# Interface mutations in a nanobody against an MD-2-related lipid-recognition protein

## The starting interface

The starting design is a 122-residue nanobody modelled against an MD-2-related lipid-recognition domain-containing protein from Muscinae flies. All structures and binding outcomes described here are computed, and none has been measured.

Target sequence: MFVNASWTDNRPDFIVNMTFSDQGSIYSETTVVREIAFPIAKFLITQKELGAKPLTLYNISARLCDISAVFNKVPLIKQAYLAATKQSNLSFDCPLKPGFYTMRNLKISSRNPVWGIMNRPKVSYTIMGGMYEEVIGKSNITLTTYAFTMKVIKKTCRD

Starting nanobody: QVQLVETGGGLVQAGGSLRLSCAASGNLAIFNRFGWYRQAPGKQRELVAAINSGGSTKYADSVQGRFTISRDNAKNAVYLQMNSLTPEDTAVYFCNAERLNEGSINTYDQYWGQGTQVTVSS

Predicted structure:
């Protein structure tokens, strides 16, 4: 279940629309109006257990064209990456070229051995991230940000 | 052990051109990004041009349209073509390469050459 989902974009050059379903899937559309020569992707994943301090699981910052090498080092994220690209036309290139990009029906499967172990009652996961454009001699330009929290809904627990 | 060696610096008259070369001791394909930095006396080192693994380039505003970074994988080298030089371009120029750290998901290792002097006389 998704809670507190939000995102930003950078219109008119970088337009993002996202949909979070009740069934735990994500759909996104991104319109890239101008070429982004040096795109940077960031991901922050935190775990929150009731009565405990938040724990940072992953804090990733890499150029978009390097992201597949980074994901190969992180089994949990690698599974989500493979799922996201299955029915998608996402681009992980430098430059990020103008175009219309979609990510369809992204789901985090409980069948993932690593995710299944981490997916416990009273634990939530917050995913924060974005894409930025590196500019020489200046602050990076924010293209998009997103944040959402996943909660385990436990209806029956016997195992 | 990666070593970067710059060549092609020297003295040039204003309005002239120079081409800097950066030779790498290893395979260029392992690096994610190359850059040319410069440092004038009494100033901080600044990035002037960069080229990523996909071939896209970026330039500082002060050199846009005058400098061109390129790479030649067959020669295992990175170049900086500098045209329409002015005395303000006088600096030590450094070749830089970046590689994703093997033991980290969040950092790039930095590799630097020793630098080559470019002096532009009026």
């Amino acid at each position: 279940m998704f809670v507190n989902a939000s995102w930003t974009d950078n219109r008119p050059d970088f337009i993002v629309n996202m949909t979070f379903s009740d069934q735990g899937s994500i759909y996104s559309e991104t319109t890239v109006v101008r070429e982004i020569a040096f795109p940077i992707a960031k991901f922050l994943i935190t775990q929150k257990e009731l009565g405990a301090k938040p724990l940072t699981l992953y804090n990733i910052s890499a150029r978009l064209c390097d992201i597949s090498a980074v994901f190969n080092k992180v089994p949990l994220i690698k599974q989500a990456y493979l799922a996201a690209t299955k029915q998608s036309n996402l681009s992980f290139d430098c430059p990020l070229k103008p175009g219309f990009y979609t990510m369809r029906n992204l789901k985090i499967s409980s069948r993932n051995p690593v995710w299944g172990i981490m997916n416990r009652p009273k634990v939530s996961y917050t995913i924060m991230g974005g894409m930025y454009e590196e500019v020489i001699g200046k602050s990076n330009i924010t293209l998009t940000t997103y944040a959402f929290t996943m909660k385990v809904i436990k209806k029956t627990c016997r195992d | 052990q990666v070593q970067l060696v710059e060549t092609g610096g020297g003295l040039v008259q204003a309005g002239g051109s120079l081409r800097l070369s950066c030779a790498a001791s290893g395979n260029l394909a392992i690096f994610n990004r190359f850059g040319w930095y410069r440092q004038a006396p009494g100033k901080q080192r600044e990035l002037v041009a960069a080229i990523n693994s996909g071939g896209s380039t970026k330039y500082a505003d002060s050199v846009q349209g005058r400098f061109t970074i390129s790479r030649d994988n067959a020669k295992n080298a990175v170049y900086l073509q500098m045209n329409s030089l002015t005395p303000e371009d006088t600096a030590v120029y450094f070749c830089n390469a970046e590689r994703l750290n093997e033991g980290s998901i969040n950092t790039y290792d930095q590799y630097w050459g020793q630098g080559t002097q470019v002096t532009v006389s009026s």

Numbering runs sequentially along each chain and follows no antibody scheme. The binder's CDR3 lies along the strand and helix spanning target Asn59 to Lys73, where binder Glu98 pairs with target Arg63 and binder Tyr108 meets target Arg63 and Asp66. From CDR1, Asn32 and Arg33 reach target Asp66 and Glu134, respectively. CDR2 covers target Ala37, Phe38 and Pro95, while the framework touches target Ile136 and Lys138.

Each mutant is built on, and compared with, the best design so far, called the reference.

## Polar contacts of the CDRs

The predicted verdict on Glu98→Leu is reduced binding. In the reference, this CDR3 glutamate forms a salt bridge with target Arg63, which also lies close to binder Arg33. The mutant cannot be placed reliably, but removing the acid plausibly leaves those neighbouring positive charges uncompensated. Glu98 stays.

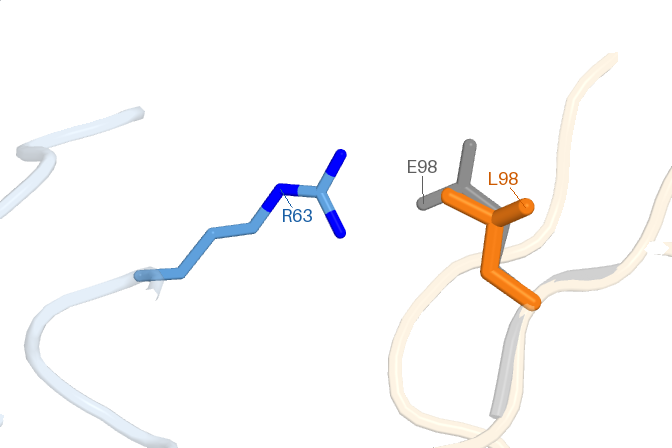
Glu98→Leu is laid onto the reference pose, with the old side chain in gray, the new one in orange and target Arg63 in blue. In every panel, a dashed line is a polar contact in that particular model; the description keeps to bonds found in a majority of the models.

Binding after Lys58→Arg is predicted to be about the same. The CDR2 lysine rests against target Ala37, Phe38 and Ile136 and forms a salt bridge with target Glu133. Arginine keeps the packing without the bridge, suggesting that this charge pair contributes little. The reference is unchanged.

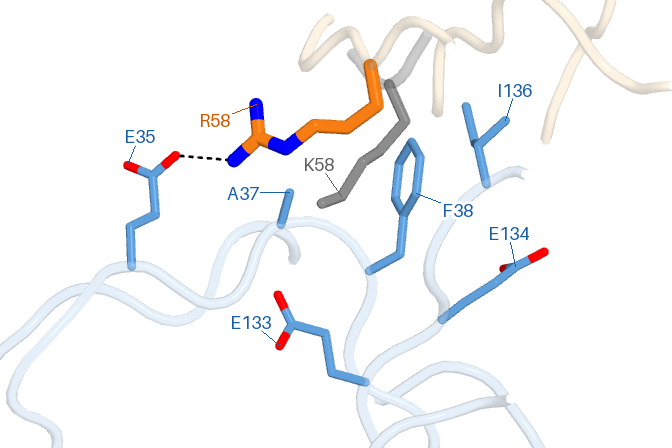
Lys58→Arg is shown with target Ala37, Phe38, Glu133 and Ile136.

If Asn32→Glu is made, the nanobody is expected to bind the target worse. The CDR1 asparagine lies against target Asp66 and hydrogen-bonds to it, whereas the mutant has no dependable pose. Glutamate is longer and replaces a hydrogen-bond donor with a negative charge, which the aspartate probably repels. Asn32 is retained.

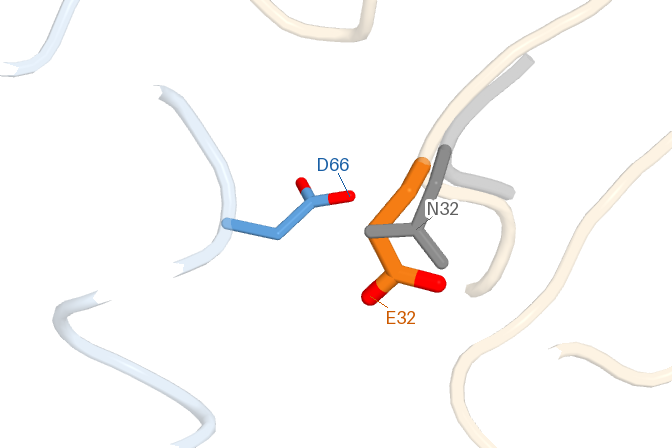
Asn32→Glu is shown beside target Asp66.

## CDR2 at the target loops

Mutant Ser56→Thr, modelled against the target, shows a gain in affinity. Serine touches target Ala37 and Pro95, while threonine contacts target Phe38, Cys94 and Pro95 and hydrogen-bonds to the Cys94 backbone. Further away, binder Asn106 gains a backbone hydrogen bond with target Ser61, and binder Asn101 loses its bond to target Lys73. The benefit may reflect this overall seating more than the added methyl group itself. This mutant becomes the reference.

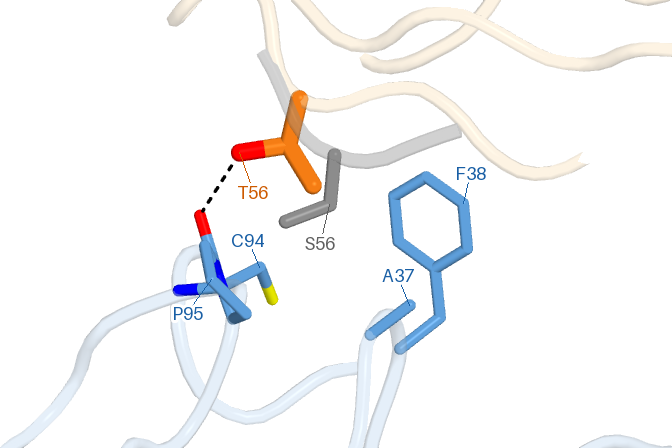
Ser56→Thr is shown with target Ala37, Phe38, Cys94 and Pro95.

## CDR3 and CDR1 along the target strand and helix

After Tyr108→Phe, the nanobody is predicted to bind far more loosely. The CDR3 tyrosine lies across target Ala62, Arg63 and Asp66, hydrogen-bonding to the Arg63 backbone and to Asp66. Phenylalanine lacks only the hydroxyl, yet gives no trustworthy pose, which points to those hydrogen bonds as an anchor. Tyrosine is kept.

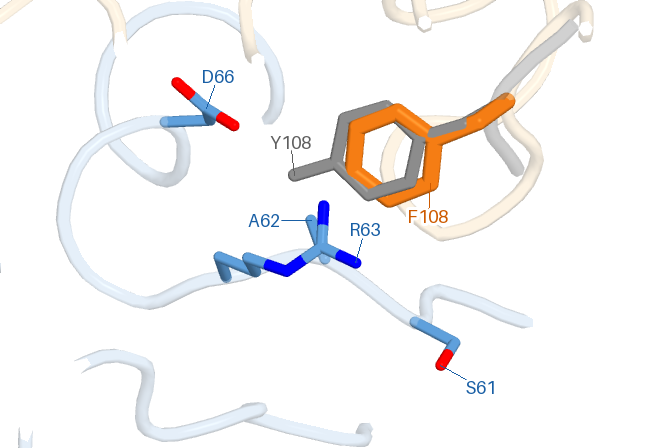
Tyr108→Phe is laid onto the reference pose beside target Ser61, Ala62, Arg63 and Asp66.

Arg33→Gln pushes predicted binding downward. The CDR1 arginine contacts target Phe38 and forms a salt bridge with target Glu134, although it also sits against the like-charged target Arg63. Glutamine hydrogen-bonds to Arg63 but gives up the bridge and the packing, apparently a poor exchange. Other contacts shift too: binder Ile105 gains packing, while binder Lys58 and Asn106 lose contacts. The mutation is dropped.

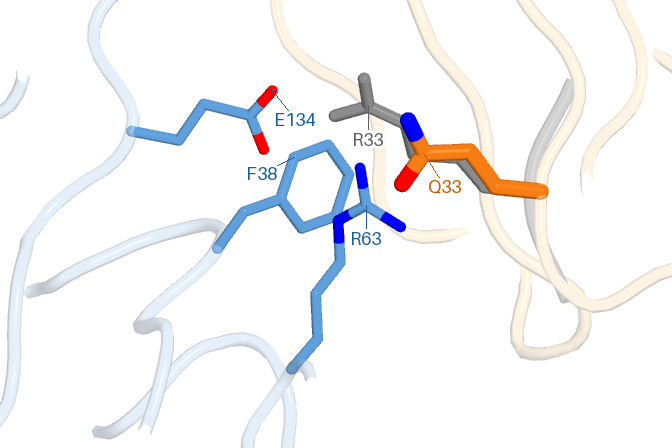
Arg33→Gln is shown with target Phe38, Arg63 and Glu134.

The computed verdict on Tyr108→Thr is greatly reduced binding. Threonine offers a hydroxyl, but probably holds it too near the binder's backbone to reach target Arg63 and Asp66 as tyrosine does. The mutant's placement is uncertain, and the reference stands.

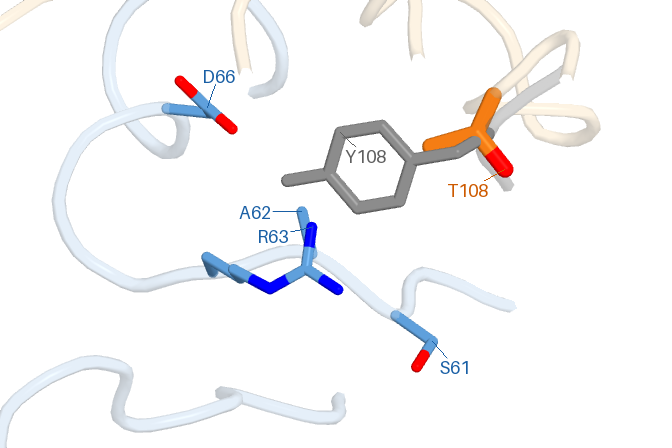
Tyr108→Thr is overlaid on the reference pose, with target Ala62, Arg63 and Asp66.

Binding after Tyr108→Ala is predicted to be much weaker. Alanine removes both the ring that covers target Ala62, Arg63 and Asp66 and the hydroxyl at its tip. No reliable complex emerges, consistent with a methyl group being too small to replace either. The mutation is not kept.

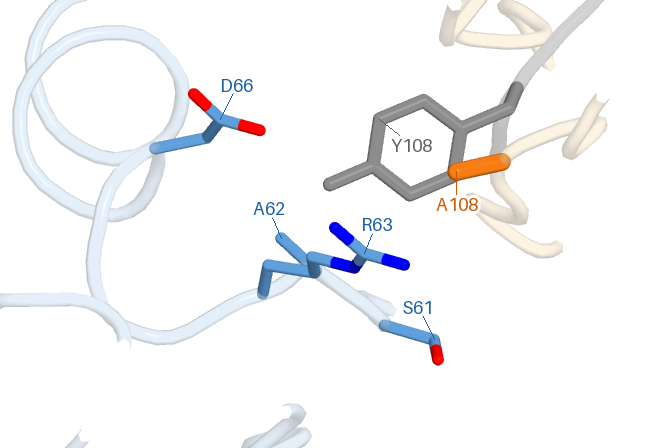
Tyr108→Ala is shown with target Ser61, Ala62, Arg63 and Asp66.

If Tyr108→Leu is made, the nanobody is expected to bind far worse. Leucine supplies hydrophobic bulk, but its side chain cannot hydrogen-bond to the target's Arg63 backbone or Asp66. The pose is unresolved, and bulk alone seems insufficient at this polar site. Tyr108 remains.

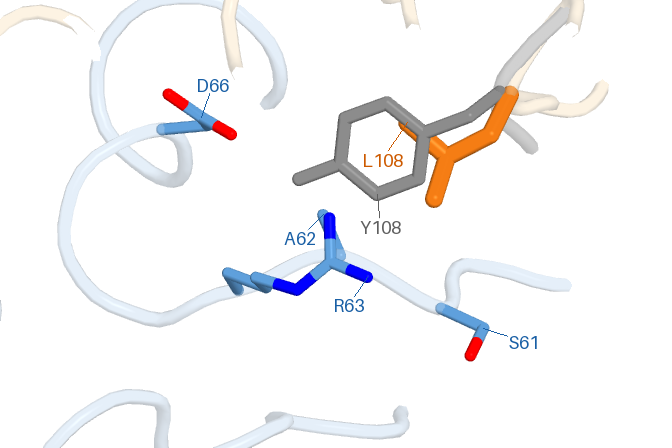
Tyr108→Leu is laid onto the reference pose near target Ala62, Arg63 and Asp66.

Mutant Glu102→Thr shows essentially no change in computed affinity. The CDR3 glutamate forms a salt bridge with target Lys73, which threonine only grazes. The bridge therefore appears dispensable, as is common when water competes for both charges. The reference keeps Glu102.

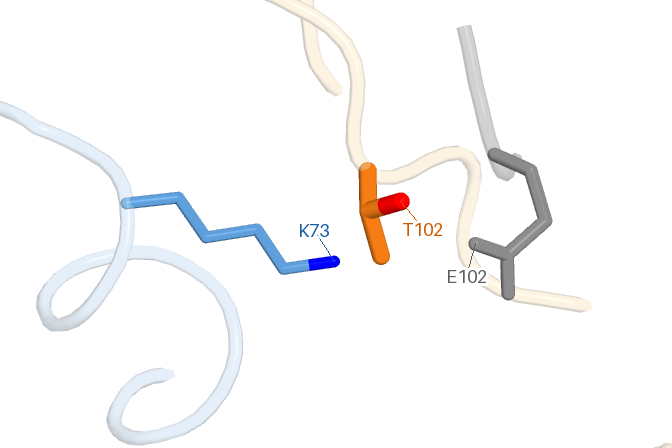
Glu102→Thr is shown beside target Lys73.

After Tyr108→Asn, the nanobody is expected to bind much more loosely. The amide can donate and accept hydrogen bonds, but is probably too short to reproduce those that tyrosine makes with target Arg63 and Asp66. The mutant has no well-defined pose and is set aside.

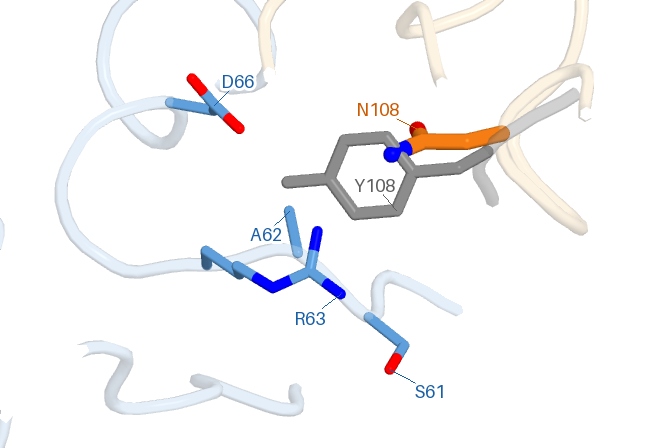
Tyr108→Asn is overlaid on the reference pose beside target Ala62, Arg63 and Asp66.

Tyr108→Asp pushes predicted binding sharply downward. Aspartate has neither the ring nor the donor that tyrosine presents to target Asp66, and no credible pose results. Charge repulsion may add to the damage, although neutral replacements also fare very poorly. The reference is unchanged.

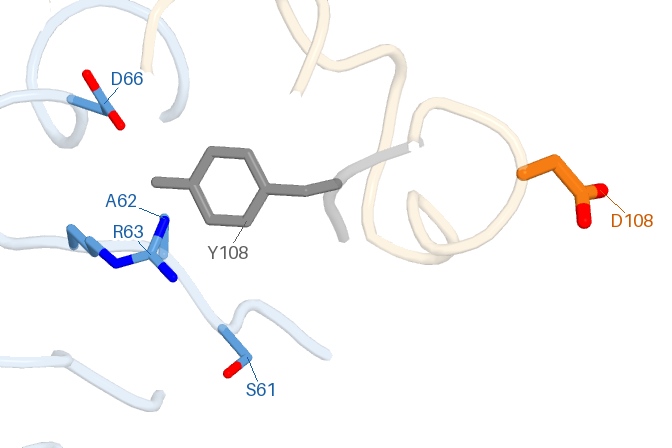
Tyr108→Asp is laid onto the reference pose, with target Ala62, Arg63 and Asp66.

The predicted verdict on Tyr108→Gln is severely reduced binding. Glutamine reaches further than asparagine, but is flexible and lacks the flat ring that rests on target Ala62, Arg63 and Asp66. Its contacts cannot be assigned with confidence. The site seems to need ring and hydroxyl together, and tyrosine stays.

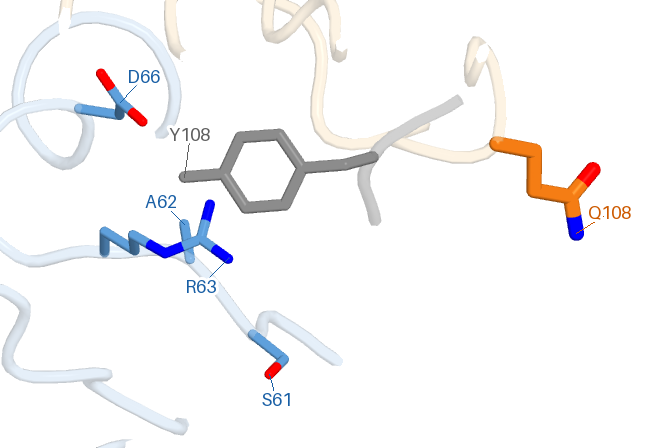
Tyr108→Gln is overlaid on the reference pose near target Ala62, Arg63 and Asp66.

## The CDR2 face and neighbouring CDR1

Binding after Thr56→Ile is predicted to be far weaker. Threonine fits against target Phe38, Cys94 and Pro95 and hydrogen-bonds to the Cys94 backbone. Isoleucine keeps the branched shape but replaces the hydroxyl with an ethyl group, and the complex becomes uncertain. Lost polarity, crowding or both could be responsible. The mutation is discarded.

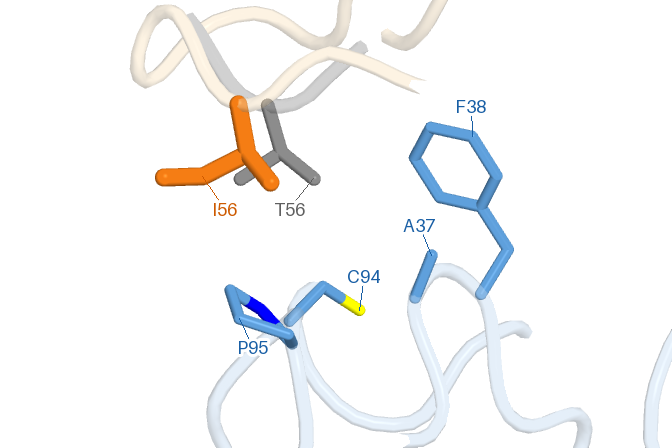
Thr56→Ile is shown with target Ala37, Phe38, Cys94 and Pro95.

If Lys58→Met is made, the nanobody is expected to bind the target better. In the current reference, lysine touches target Ala37 and Phe38 and has no salt bridge. Methionine lies against target Phe38, Glu134 and Ile136, and a flexible, uncharged chain plausibly suits this largely hydrophobic patch better than lysine or arginine does. Elsewhere, binder Ile105 gains contact with target Ile60 and Val74, while binder Ala50 and Asn106 lose contacts. The reference becomes Ser56→Thr + Lys58→Met.

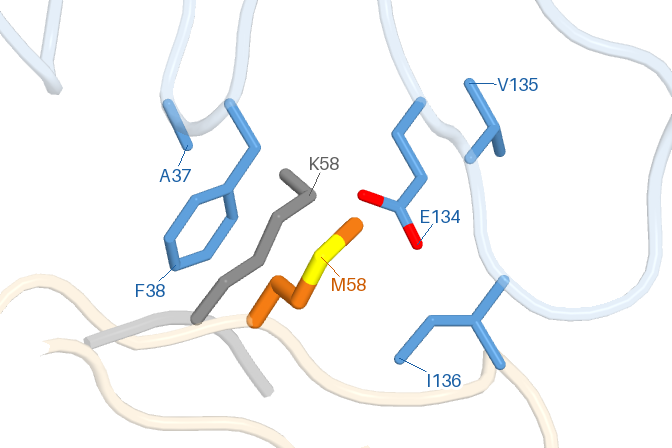
Lys58→Met is shown with target Ala37, Phe38, Glu134, Val135 and Ile136.

Mutant Phe34→Val, modelled against the target, shows a gain in affinity. Neither side chain at this CDR1 position touches the target consistently, so direct contacts do not explain the result. The smaller residue may let nearby loops settle differently. Binder Asn32 now meets target Cys65, binder Ala50 regains target Phe38, and binder Asn52 hydrogen-bonds to the backbone of target Ala37. In exchange, binder Asn32, Thr56 and Leu100 lose their packing against target Asp66, Phe38 and Val70, respectively. Val34 joins the reference.

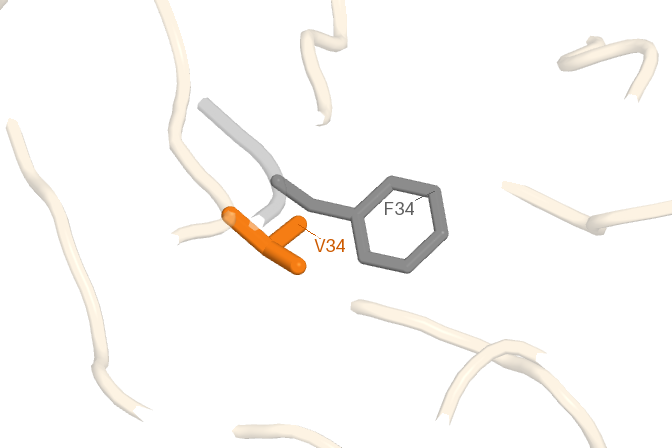
Phe34→Val is shown alone, with no target residue close enough to be drawn.

After Thr56→Ser, the nanobody is predicted to bind more tightly. In this background, threonine and serine both hydrogen-bond to target Glu35 and rest against target Ala37 and Pro95, so the contacts do not account for the difference. The mutation reverses an earlier favorable step, but with Met58 and Val34 in the binder, threonine no longer touches target Phe38 or Cys94. Its methyl group may have stopped being useful as the surroundings changed. Serine is carried forward.

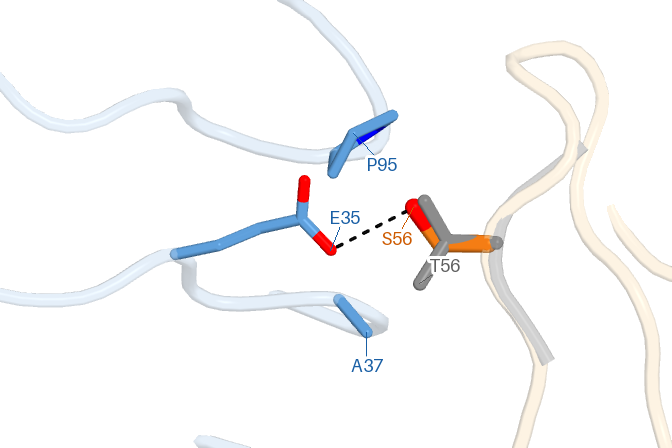
Thr56→Ser is shown with target Glu35, Ala37 and Pro95.

Asn52→Thr pushes predicted binding steeply downward. The CDR2 asparagine hydrogen-bonds to the backbone of target Ala37 and contacts target Phe38 and Cys94, whereas threonine keeps only the Phe38 contact. Binder Gly54 also loses its backbone hydrogen bond with target Cys94, and binder Ala50 parts from target Phe38. Further off, binder Asn32 shifts its packing from target Cys65 to Asp66, and binder Leu100 regains target Val70. The amide appears to hold CDR2 in position in a way the shorter, branched threonine cannot. Asn52 is retained.

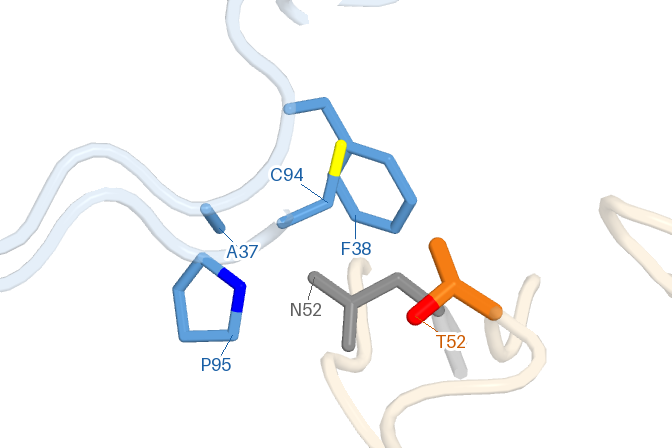
Asn52→Thr is shown with target Ala37, Phe38, Cys94 and Pro95.

## The interface as a whole

The best design is Phe34→Val + Lys58→Met, with position 56 back at its original serine. It is predicted to bind far better than the starting design, and its interface is modelled with confidence.

Final nanobody: QVQLVETGGGLVQAGGSLRLSCAASGNLAIFNRVGWYRQAPGKQRELVAAINSGGSTMYADSVQGRFTISRDNAKNAVYLQMNSLTPEDTAVYFCNAERLNEGSINTYDQYWGQGTQVTVSS

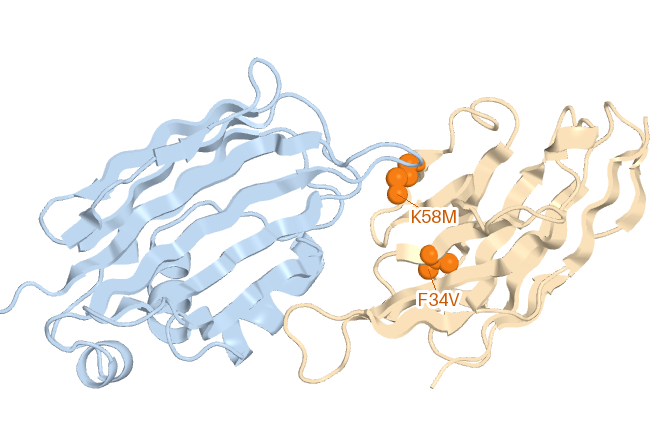
The final complex is shown with the target in pale blue, the binder in pale orange and the side chains from Phe34→Val + Lys58→Met as orange spheres.

The predictions favor a binder held by precise polar contacts, above all tyrosine at 108 against target Arg63 and Asp66, and asparagine at 52 against the backbone of target Ala37. In support, they favor a neutral donor at 32 facing target Asp66, arginine at 33 for target Glu134, and an acid at 98 for target Arg63. The salt bridges to target Lys73 and Glu133 appear to matter little.

Around target Phe38 and Ile136, the models prefer methionine to a positive charge at binder position 58. Position 56 suits a small hydroxyl-bearing residue, with the choice depending on the background and serine preferred alongside Val34 and Met58. Valine is favored over phenylalanine at 34, probably for indirect reasons.

The changes predicted to cost the most binding are any tested replacement of binder Tyr108, even phenylalanine, along with isoleucine at 56 and threonine at 52. The predictions also advise against adding a negative charge at 32 or removing the charge at 33 or 98.